The target was a STAS domain-containing protein from Streptomyces.

Target sequence: MVPSGGHSYEHVSDHVTVVTVVGELDVYTAPNLRELLVELITHGRVYLVLDMTAVDYVDSTGFGVVVGGLKRIRVHDGGMALVVPQERIAKVFRITGLTKVFPIFDTADPAVEFLGREASGVHG

Starting nanobody, numbered sequentially along the chain: QVQLVESGGGLVQPGGSLRLSCAASGFPVSRAIMSWVRQAPGEGFEWVSSIFGNGDVVDGDSAKGRFTTSRDDAKNTLYLQMSNLQPEDTGVYYCATITFTRYRQYKESWGQGTQVTVSS

The predicted pose of the binder on its target:
Amino acid sequence: MVPSGGHSYEHVSDHVTVVTVVGELDVYTAPNLRELLVELITHGRVYLVLDMTAVDYVDSTGFGVVVGGLKRIRVHDGGMALVVPQERIAKVFRITGLTKVFPIFDTADPAVEFLGREASGVHG
Amino acid sequence: QVQLVESGGGLVQPGGSLRLSCAASGFPVSRAIMSWVRQAPGEGFEWVSSIFGNGDVVDGDSAKGRFTTSRDDAKNTLYLQMSNLQPEDTGVYYCATITFTRYRQYKESWGQGTQVTVSS
Repeated sequence: MVPSGGHSYEHVSDHVTVVTVVGELDVYTAPNLRELLVELITHGRVYLVLDMTAVDYVDSTGFGVVVGGLKRIRVHDGGMALVVPQERIAKVFRITGLTKVFPIFDTADPAVEFLGREASGVHG
Repeated sequence: QVQLVESGGGLVQPGGSLRLSCAASGFPVSRAIMSWVRQAPGEGFEWVSSIFGNGDVVDGDSAKGRFTTSRDDAKNTLYLQMSNLQPEDTGVYYCATITFTRYRQYKESWGQGTQVTVSS
């Protein structure tokens, strides 16, 4: 049985994919998310919404996978947006400066809309 | 008990270089998020950079192209290599960390800071 962080994905448009993460994102579950992000990006899905609405906790390894995903997407001229409505987790993004490098939303719809516009204008 | 001790600040001429160090104890730096934050005289705090558990670094606007953040896990020490320093870089440079507890809590800790003065 493969250990899981409870993640899944859905291609919601020609360009945008929503990745849903559930539960804990930590040293035990973060590698599964990293593998999923790598797989999506290498198959051309480079506009990703990482929906963390159902995440209970993120440790240093988990934040590292999120940052690593952004860096990989940037190599492919894509974009990543986060859904982080939980103040406790969002606060860590603020005090570590990550709010300056990720567009962060309270719900998925505006994140999807944002990346849809980025995908339409990425070459302009 | 978390301790962060910055060192390496000082007086430098414009265009000069400095390497700041932050010696950490009470936690492994590889399991924390470590940040450099600065405060110019009479100003608020400005985030400079962060380094994450996997070694990835994210730079703020002030750091891009001039400052390099790194970490030595064996020495449990965070570094900021600064180059081409200008008077606008004058301020107190703080090492800050977010550590992660067994009780699913985040703990923020700061060092005392080290003064960097860029002046002709």

All structures and changes in binding were computed, not measured.

The first replacement, S50G, removed a CDR2 hydroxyl that hydrogen-bonded to the backbone of target T96. The binder bearing it was predicted to engage the target far less tightly than the starting design. Glycine made no lasting contact, so that small polar anchor probably mattered.

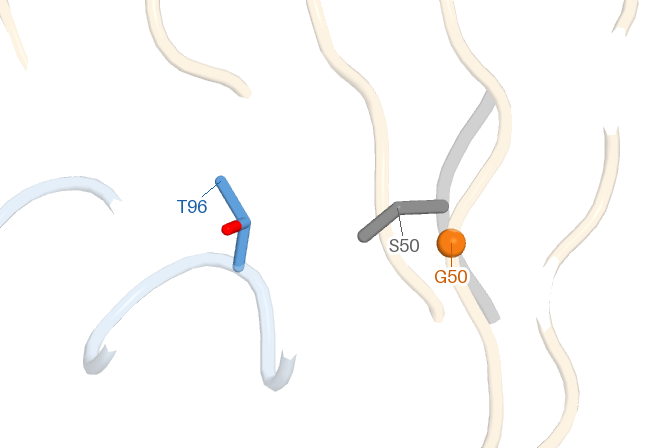
S50G beside target T96, with the old side chain gray, the new one orange and target residues blue. Here and below, any dashes link polar atoms that lie close in one sampled model; only those that persist from model to model count as bonds in the text.

The next design combined I33Y, S35V, F52L and V58L. In CDR1, I33 touched target F63 and T96, and S35 grazed T96; in CDR2, F52 and V58 shared target V67 and L98. Of the two designs, the original was by far the better predicted binder. Y33 gained contacts, but L52 kept only V67, perhaps leaving the hydrophobic patch poorly covered.

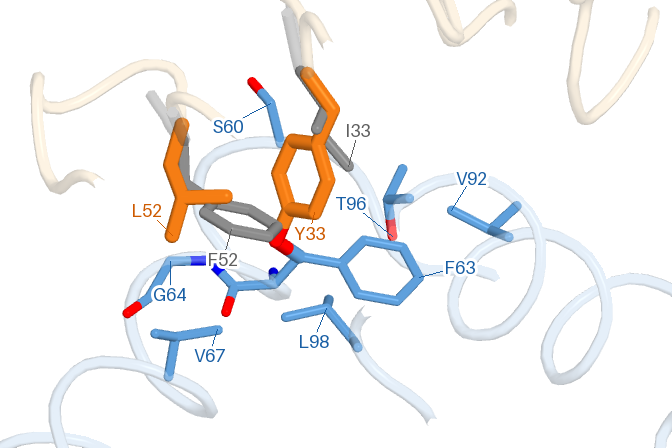
I33Y and F52L near target F63, V67, T96 and L98.

Then came A32Q, G53Y, Y106R and E108M. The backbones of A32 and G53 hydrogen-bonded to target S60, while in CDR3, Y106 met target Y57, V58, R88 and V92, and E108 met I95. This was likely a poorer binder than the start. Both bonds to S60 vanished, which a new one from binder R31 may not have offset.

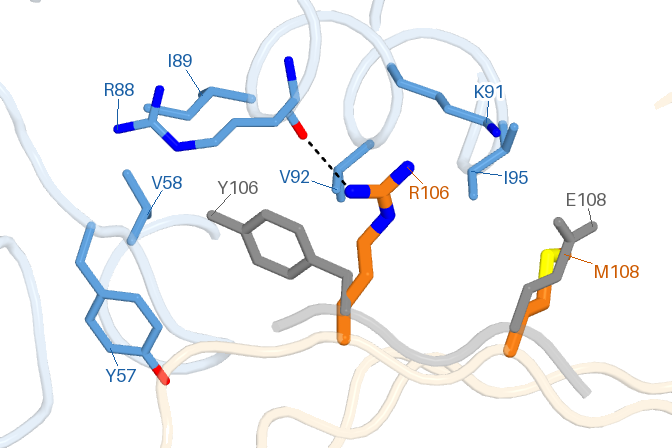
Y106R and E108M near target Y57, R88, V92 and I95.

R104K changed a CDR3 arginine that lay against target Y57, formed a salt bridge with E24 and bonded to the R88 backbone. The takeaway was that predicted binding improved, making this the best design so far. Lysine kept the same contacts, so they did not explain the gain.

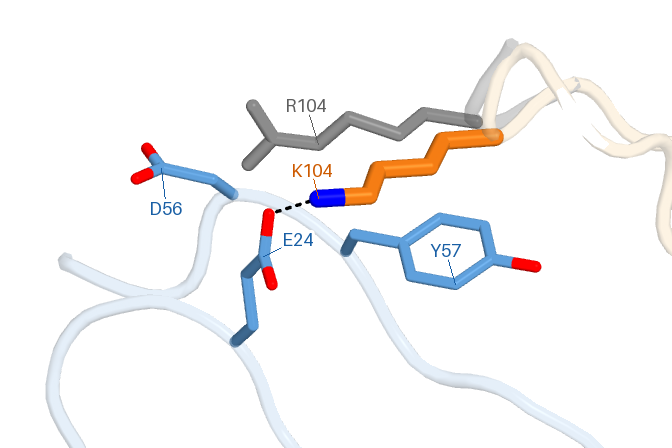
R104K with target E24, D56 and Y57.

S35H, S50G, V58P and T101L followed. S50 held the bond to target T96, binder V58 touched target V67, L98 and V101, and S35 and T101 made only glancing contacts. In the model, the variant bound far less strongly than the best design so far. Proline lost V101 and glycine again lost the T96 bond, a replacement already costly by itself.

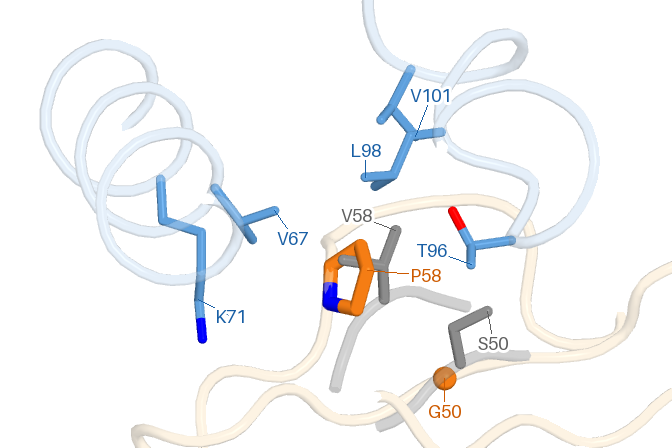
V58P and S50G near target V67, T96, L98 and V101.

Another design carried V57W, F100Y, T101Y and Y106V. V57's backbone bonded to target K71, F100 spanned target Y57 through S60 plus F63, T101 brushed Y57, and Y106 reached from Y57 to V92. In silico, affinity declined relative to the best design so far. Y100 retained only Y57 and V106 hardly reached V92, suggesting a loosened CDR3.

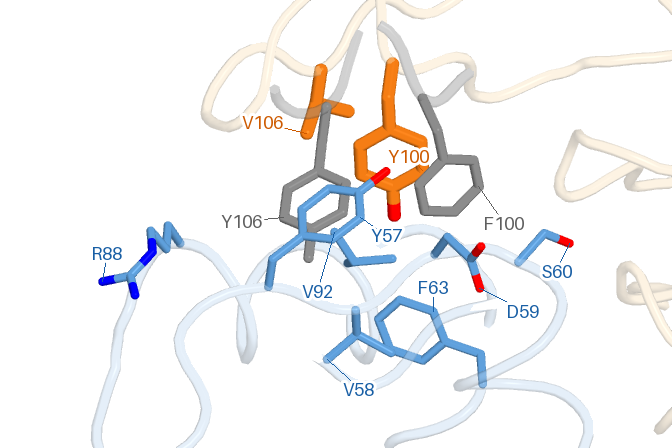
F100Y and Y106V near target Y57, F63, R88 and V92.

N54S, V57D, I98L and E108M came next. N54 skimmed target G64, V57 bonded to K71, and I98 and E108 rested on I95. This binder was predicted to engage the target much less tightly than the best design so far. D57 gained a salt bridge to target K71, while M108 drew back from I95 and binder Y106 left target Y57. The contacts did not clearly account for so large a drop.

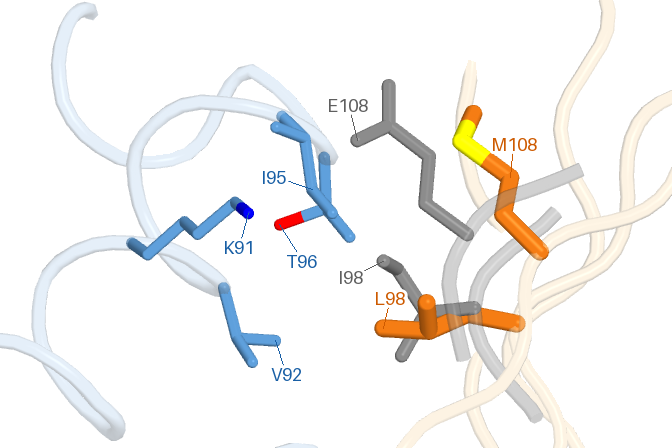
I98L and E108M near target V92 and I95.

The following design combined R31I, D56E, I98T and E108Y. R31 grazed target S60, binder D56 sat loosely by target V67, G68 and K71, I98 touched V92 and I95, and E108 touched I95. Of the two, the variant was the better predicted binder, and it became the best design so far. The longer E56 formed a salt bridge with target K71, and Y108 lay across K91 and I95, while I31 and T98 made only light contact. Either gain might have helped, but no replacement was isolated.

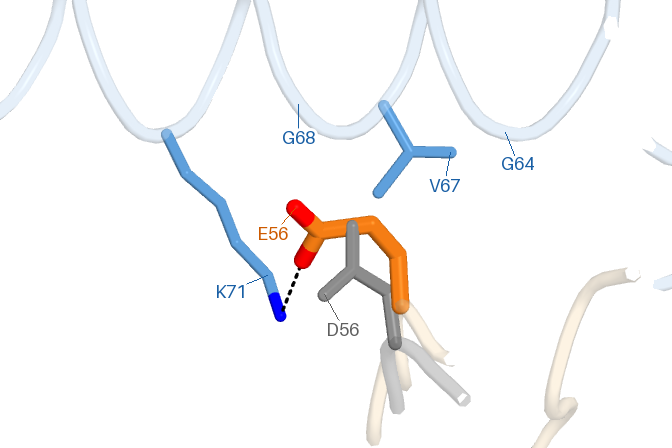
D56E with target G64, V67, G68 and K71.

Y108R replaced the tyrosine lying on target K91 and I95. The result was likely on par with the best design so far, which was kept. Arginine lost K91 but stayed against I95 and bonded to its backbone, so a ring seemed optional here.

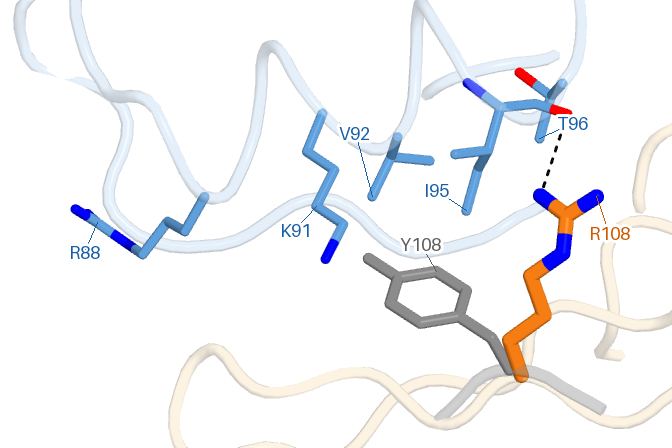
Y108R near target K91, V92 and I95.

G53E, V58Q, F100H and Y106E altered the glycine bonded to target S60, the valine on V67 and L98, and the CDR3 rings around Y57. Here, predicted binding deteriorated sharply. The binder could not be placed reliably, though making several hydrophobic contacts polar at once was a plausible cause.

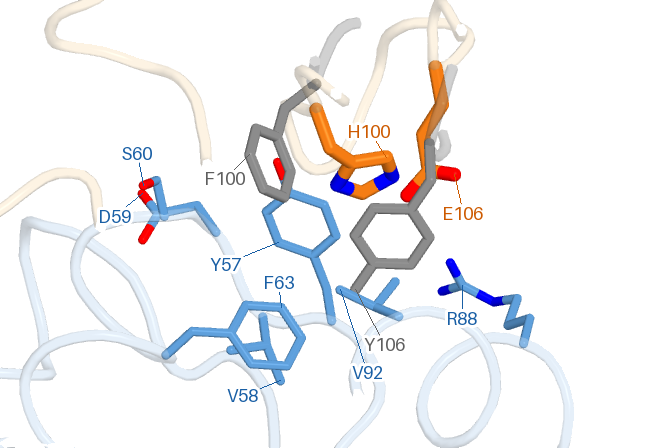
Y106E and F100H, overlaid on the earlier design's pose, near target Y57, F63 and R88.

K104R put arginine back where lysine met target E24 and Y57. The variant was modelled to bind about as strongly as the best design so far, and was not adopted. Arginine kept both partners, suggesting that lysine's earlier edge depended on the surrounding sequence.

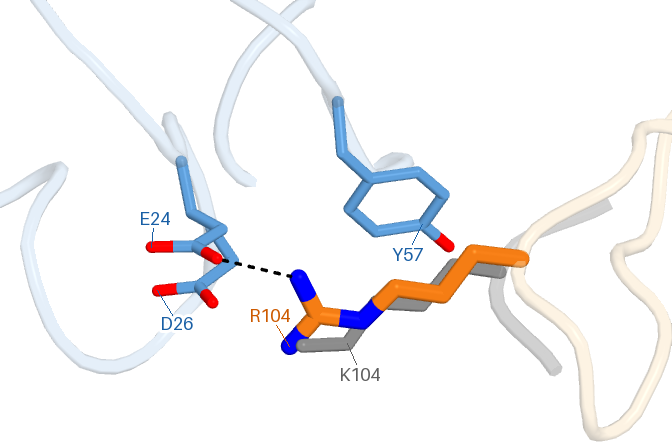
K104R with target E24, D26 and Y57.

Next were F52I, V58F, K104L and Y108F. F52 and binder V58 covered the patch around target V67 and L98, K104 paired with E24, and Y108 met K91 and I95. Computed affinity fell far below that of the best design so far. No trustworthy binding geometry emerged. Swapping large and small side chains in CDR2 may have spoiled the fit.

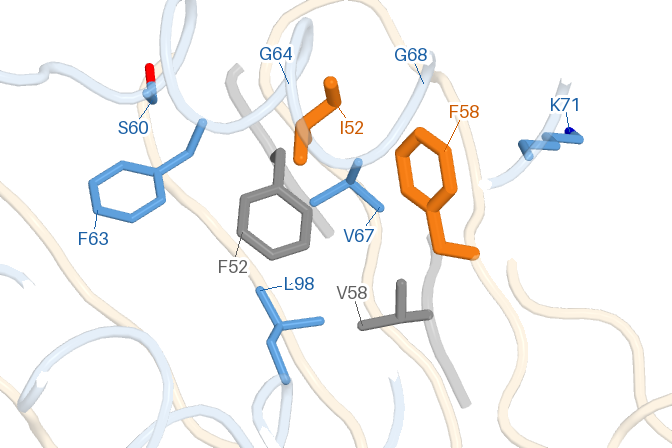
F52I and V58F near target F63, V67 and L98.

I31L, E56L, V58M and Y106M changed a light contact with target S60, the salt bridge to K71, the valine on V67 and L98, and the tyrosine spanning Y57 to V92. This binder was predicted to engage the target about as tightly as the best design so far, which stayed. The salt bridge disappeared and M106 touched only V92, but L56 lay against K71 and M58 reached K71 and V101. That added packing perhaps balanced the losses.

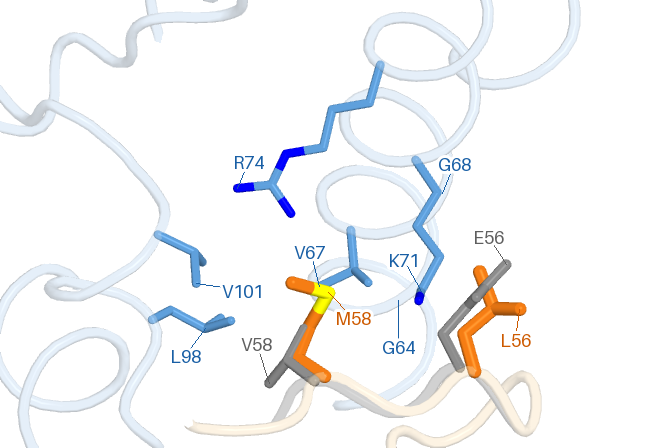
V58M and E56L near target V67, K71, L98 and V101.

S35T added a methyl group to a serine that just reached target T96. Neither this design nor the best so far was the better predicted binder, so serine remained. Threonine only brushed I95 and T96, probably too lightly to matter.

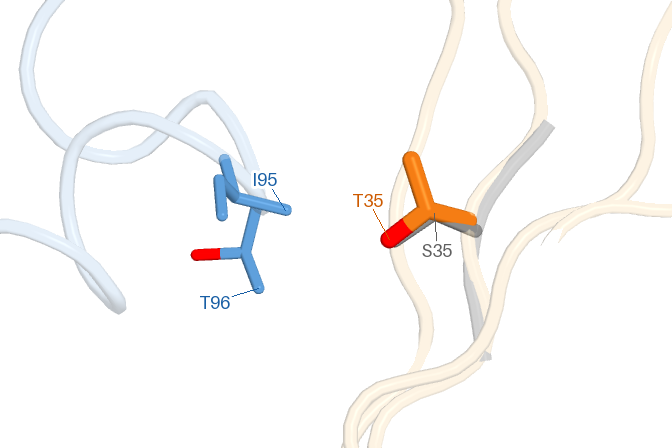
S35T beside target I95 and T96.

K104V removed the lysine paired with target E24 and resting on Y57. It was likely on par with the best design so far, and was not kept. Valine made no stable contact and binder Y106 lost several partners, but binder R102 formed salt bridges with target E24 and D26, apparently taking over the charge pairing.

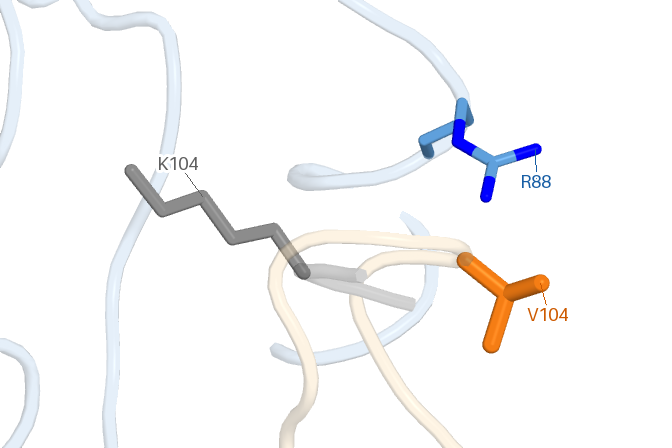
K104V near target R88, with the old binder overlaid on the new pose.

F52Y, V57S, Q105F and Y106W were tried together. F52 covered target F63, G64, V67 and L98, V57 bonded to K71, Q105 had no regular partner, and Y106 sat by Y57 and R88. Predicted binding deteriorated. Y52 and S57 preserved their contacts, but W106 shifted toward target K91 and I95, and binder F100 and Y108 lost contacts. The bulkier ring may have crowded its neighbours.

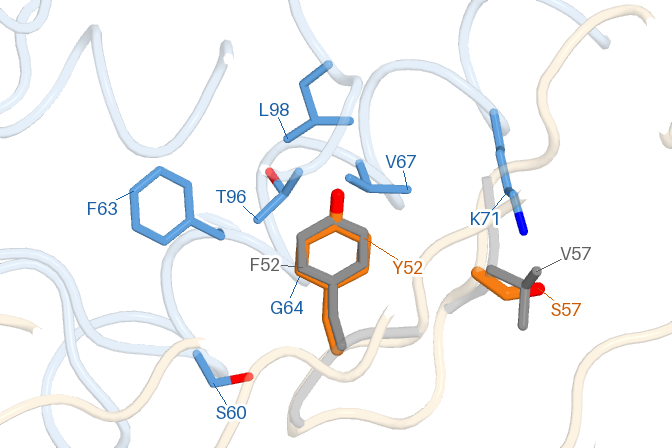
F52Y and V57S near target F63, V67, K71 and L98.

E56V, T98S, Y106R and Y108G replaced the partner of target K71, a threonine skimming I95, and the tyrosines along R88 to I95. The variant was predicted to bind far less strongly than the best design so far. R106 and G108 lost hold of the target, and the salt bridges to target K71 and E24 both broke. Similar losses had been tolerated separately, so their accumulation was the likely problem.

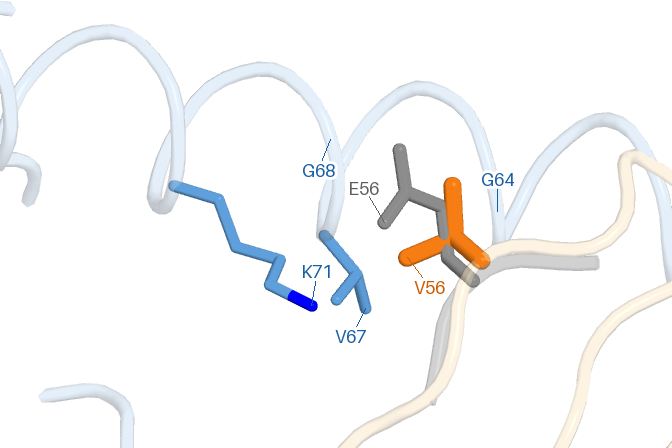
E56V with target G64, V67, G68 and K71.

F100N replaced the ring covering target Y57 through S60 and F63. In silico, affinity was on par with the best design so far, and phenylalanine stayed. Asparagine covered less but hydrogen-bonded to target Y57, while binder K104 gained a salt bridge to target D56, possibly compensating.

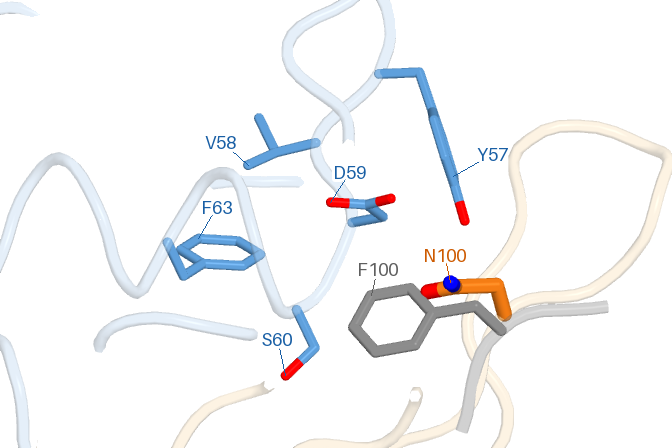
F100N near target Y57, D59 and F63.

The best design overall carried R31I, D56E, I98T, R104K and E108Y. It had a confidently modelled interface and was predicted to bind far better than the start.

Final sequence: QVQLVESGGGLVQPGGSLRLSCAASGFPVSIAIMSWVRQAPGEGFEWVSSIFGNGEVVDGDSAKGRFTTSRDDAKNTLYLQMSNLQPEDTGVYYCATTTFTRYKQYKYSWGQGTQVTVSS

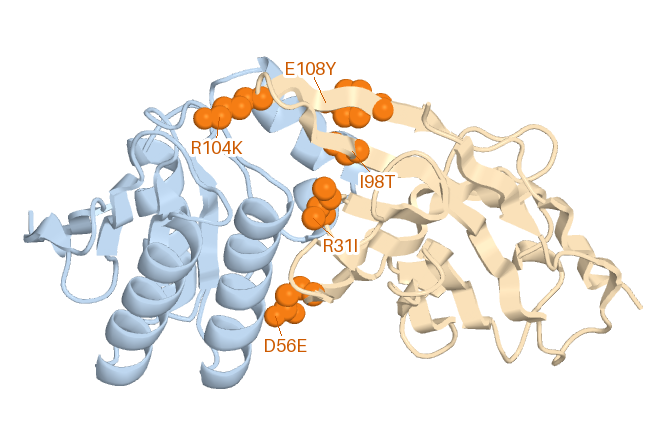
The final complex, with the target pale blue, the binder pale orange and side chains changed from the start as orange spheres.

The predictions favored a close-fitting cover over target F63, V67, T96 and L98, supplied by binder I33, W47, F52 and V58. Methionine was tolerated at 58, whereas every design replacing F52 fared worse, though always alongside other replacements. Hydrogen bonds framed this patch, from the backbones of binder A32 and G53 to target S60 and, most clearly, from the S50 hydroxyl to the T96 backbone.

The edges allowed more choice. The predictions favored glutamate at binder 56 facing target K71, with leucine tolerated in one combination, and a positive CDR3 side chain near target E24. Tyrosine or arginine suited binder 108, phenylalanine or asparagine suited 100, and tyrosine was the safest choice at 106. They argued against glycine at 50, larger residues at 53 (tried only in combinations), and stripping several hydrophobic or charged contacts at once.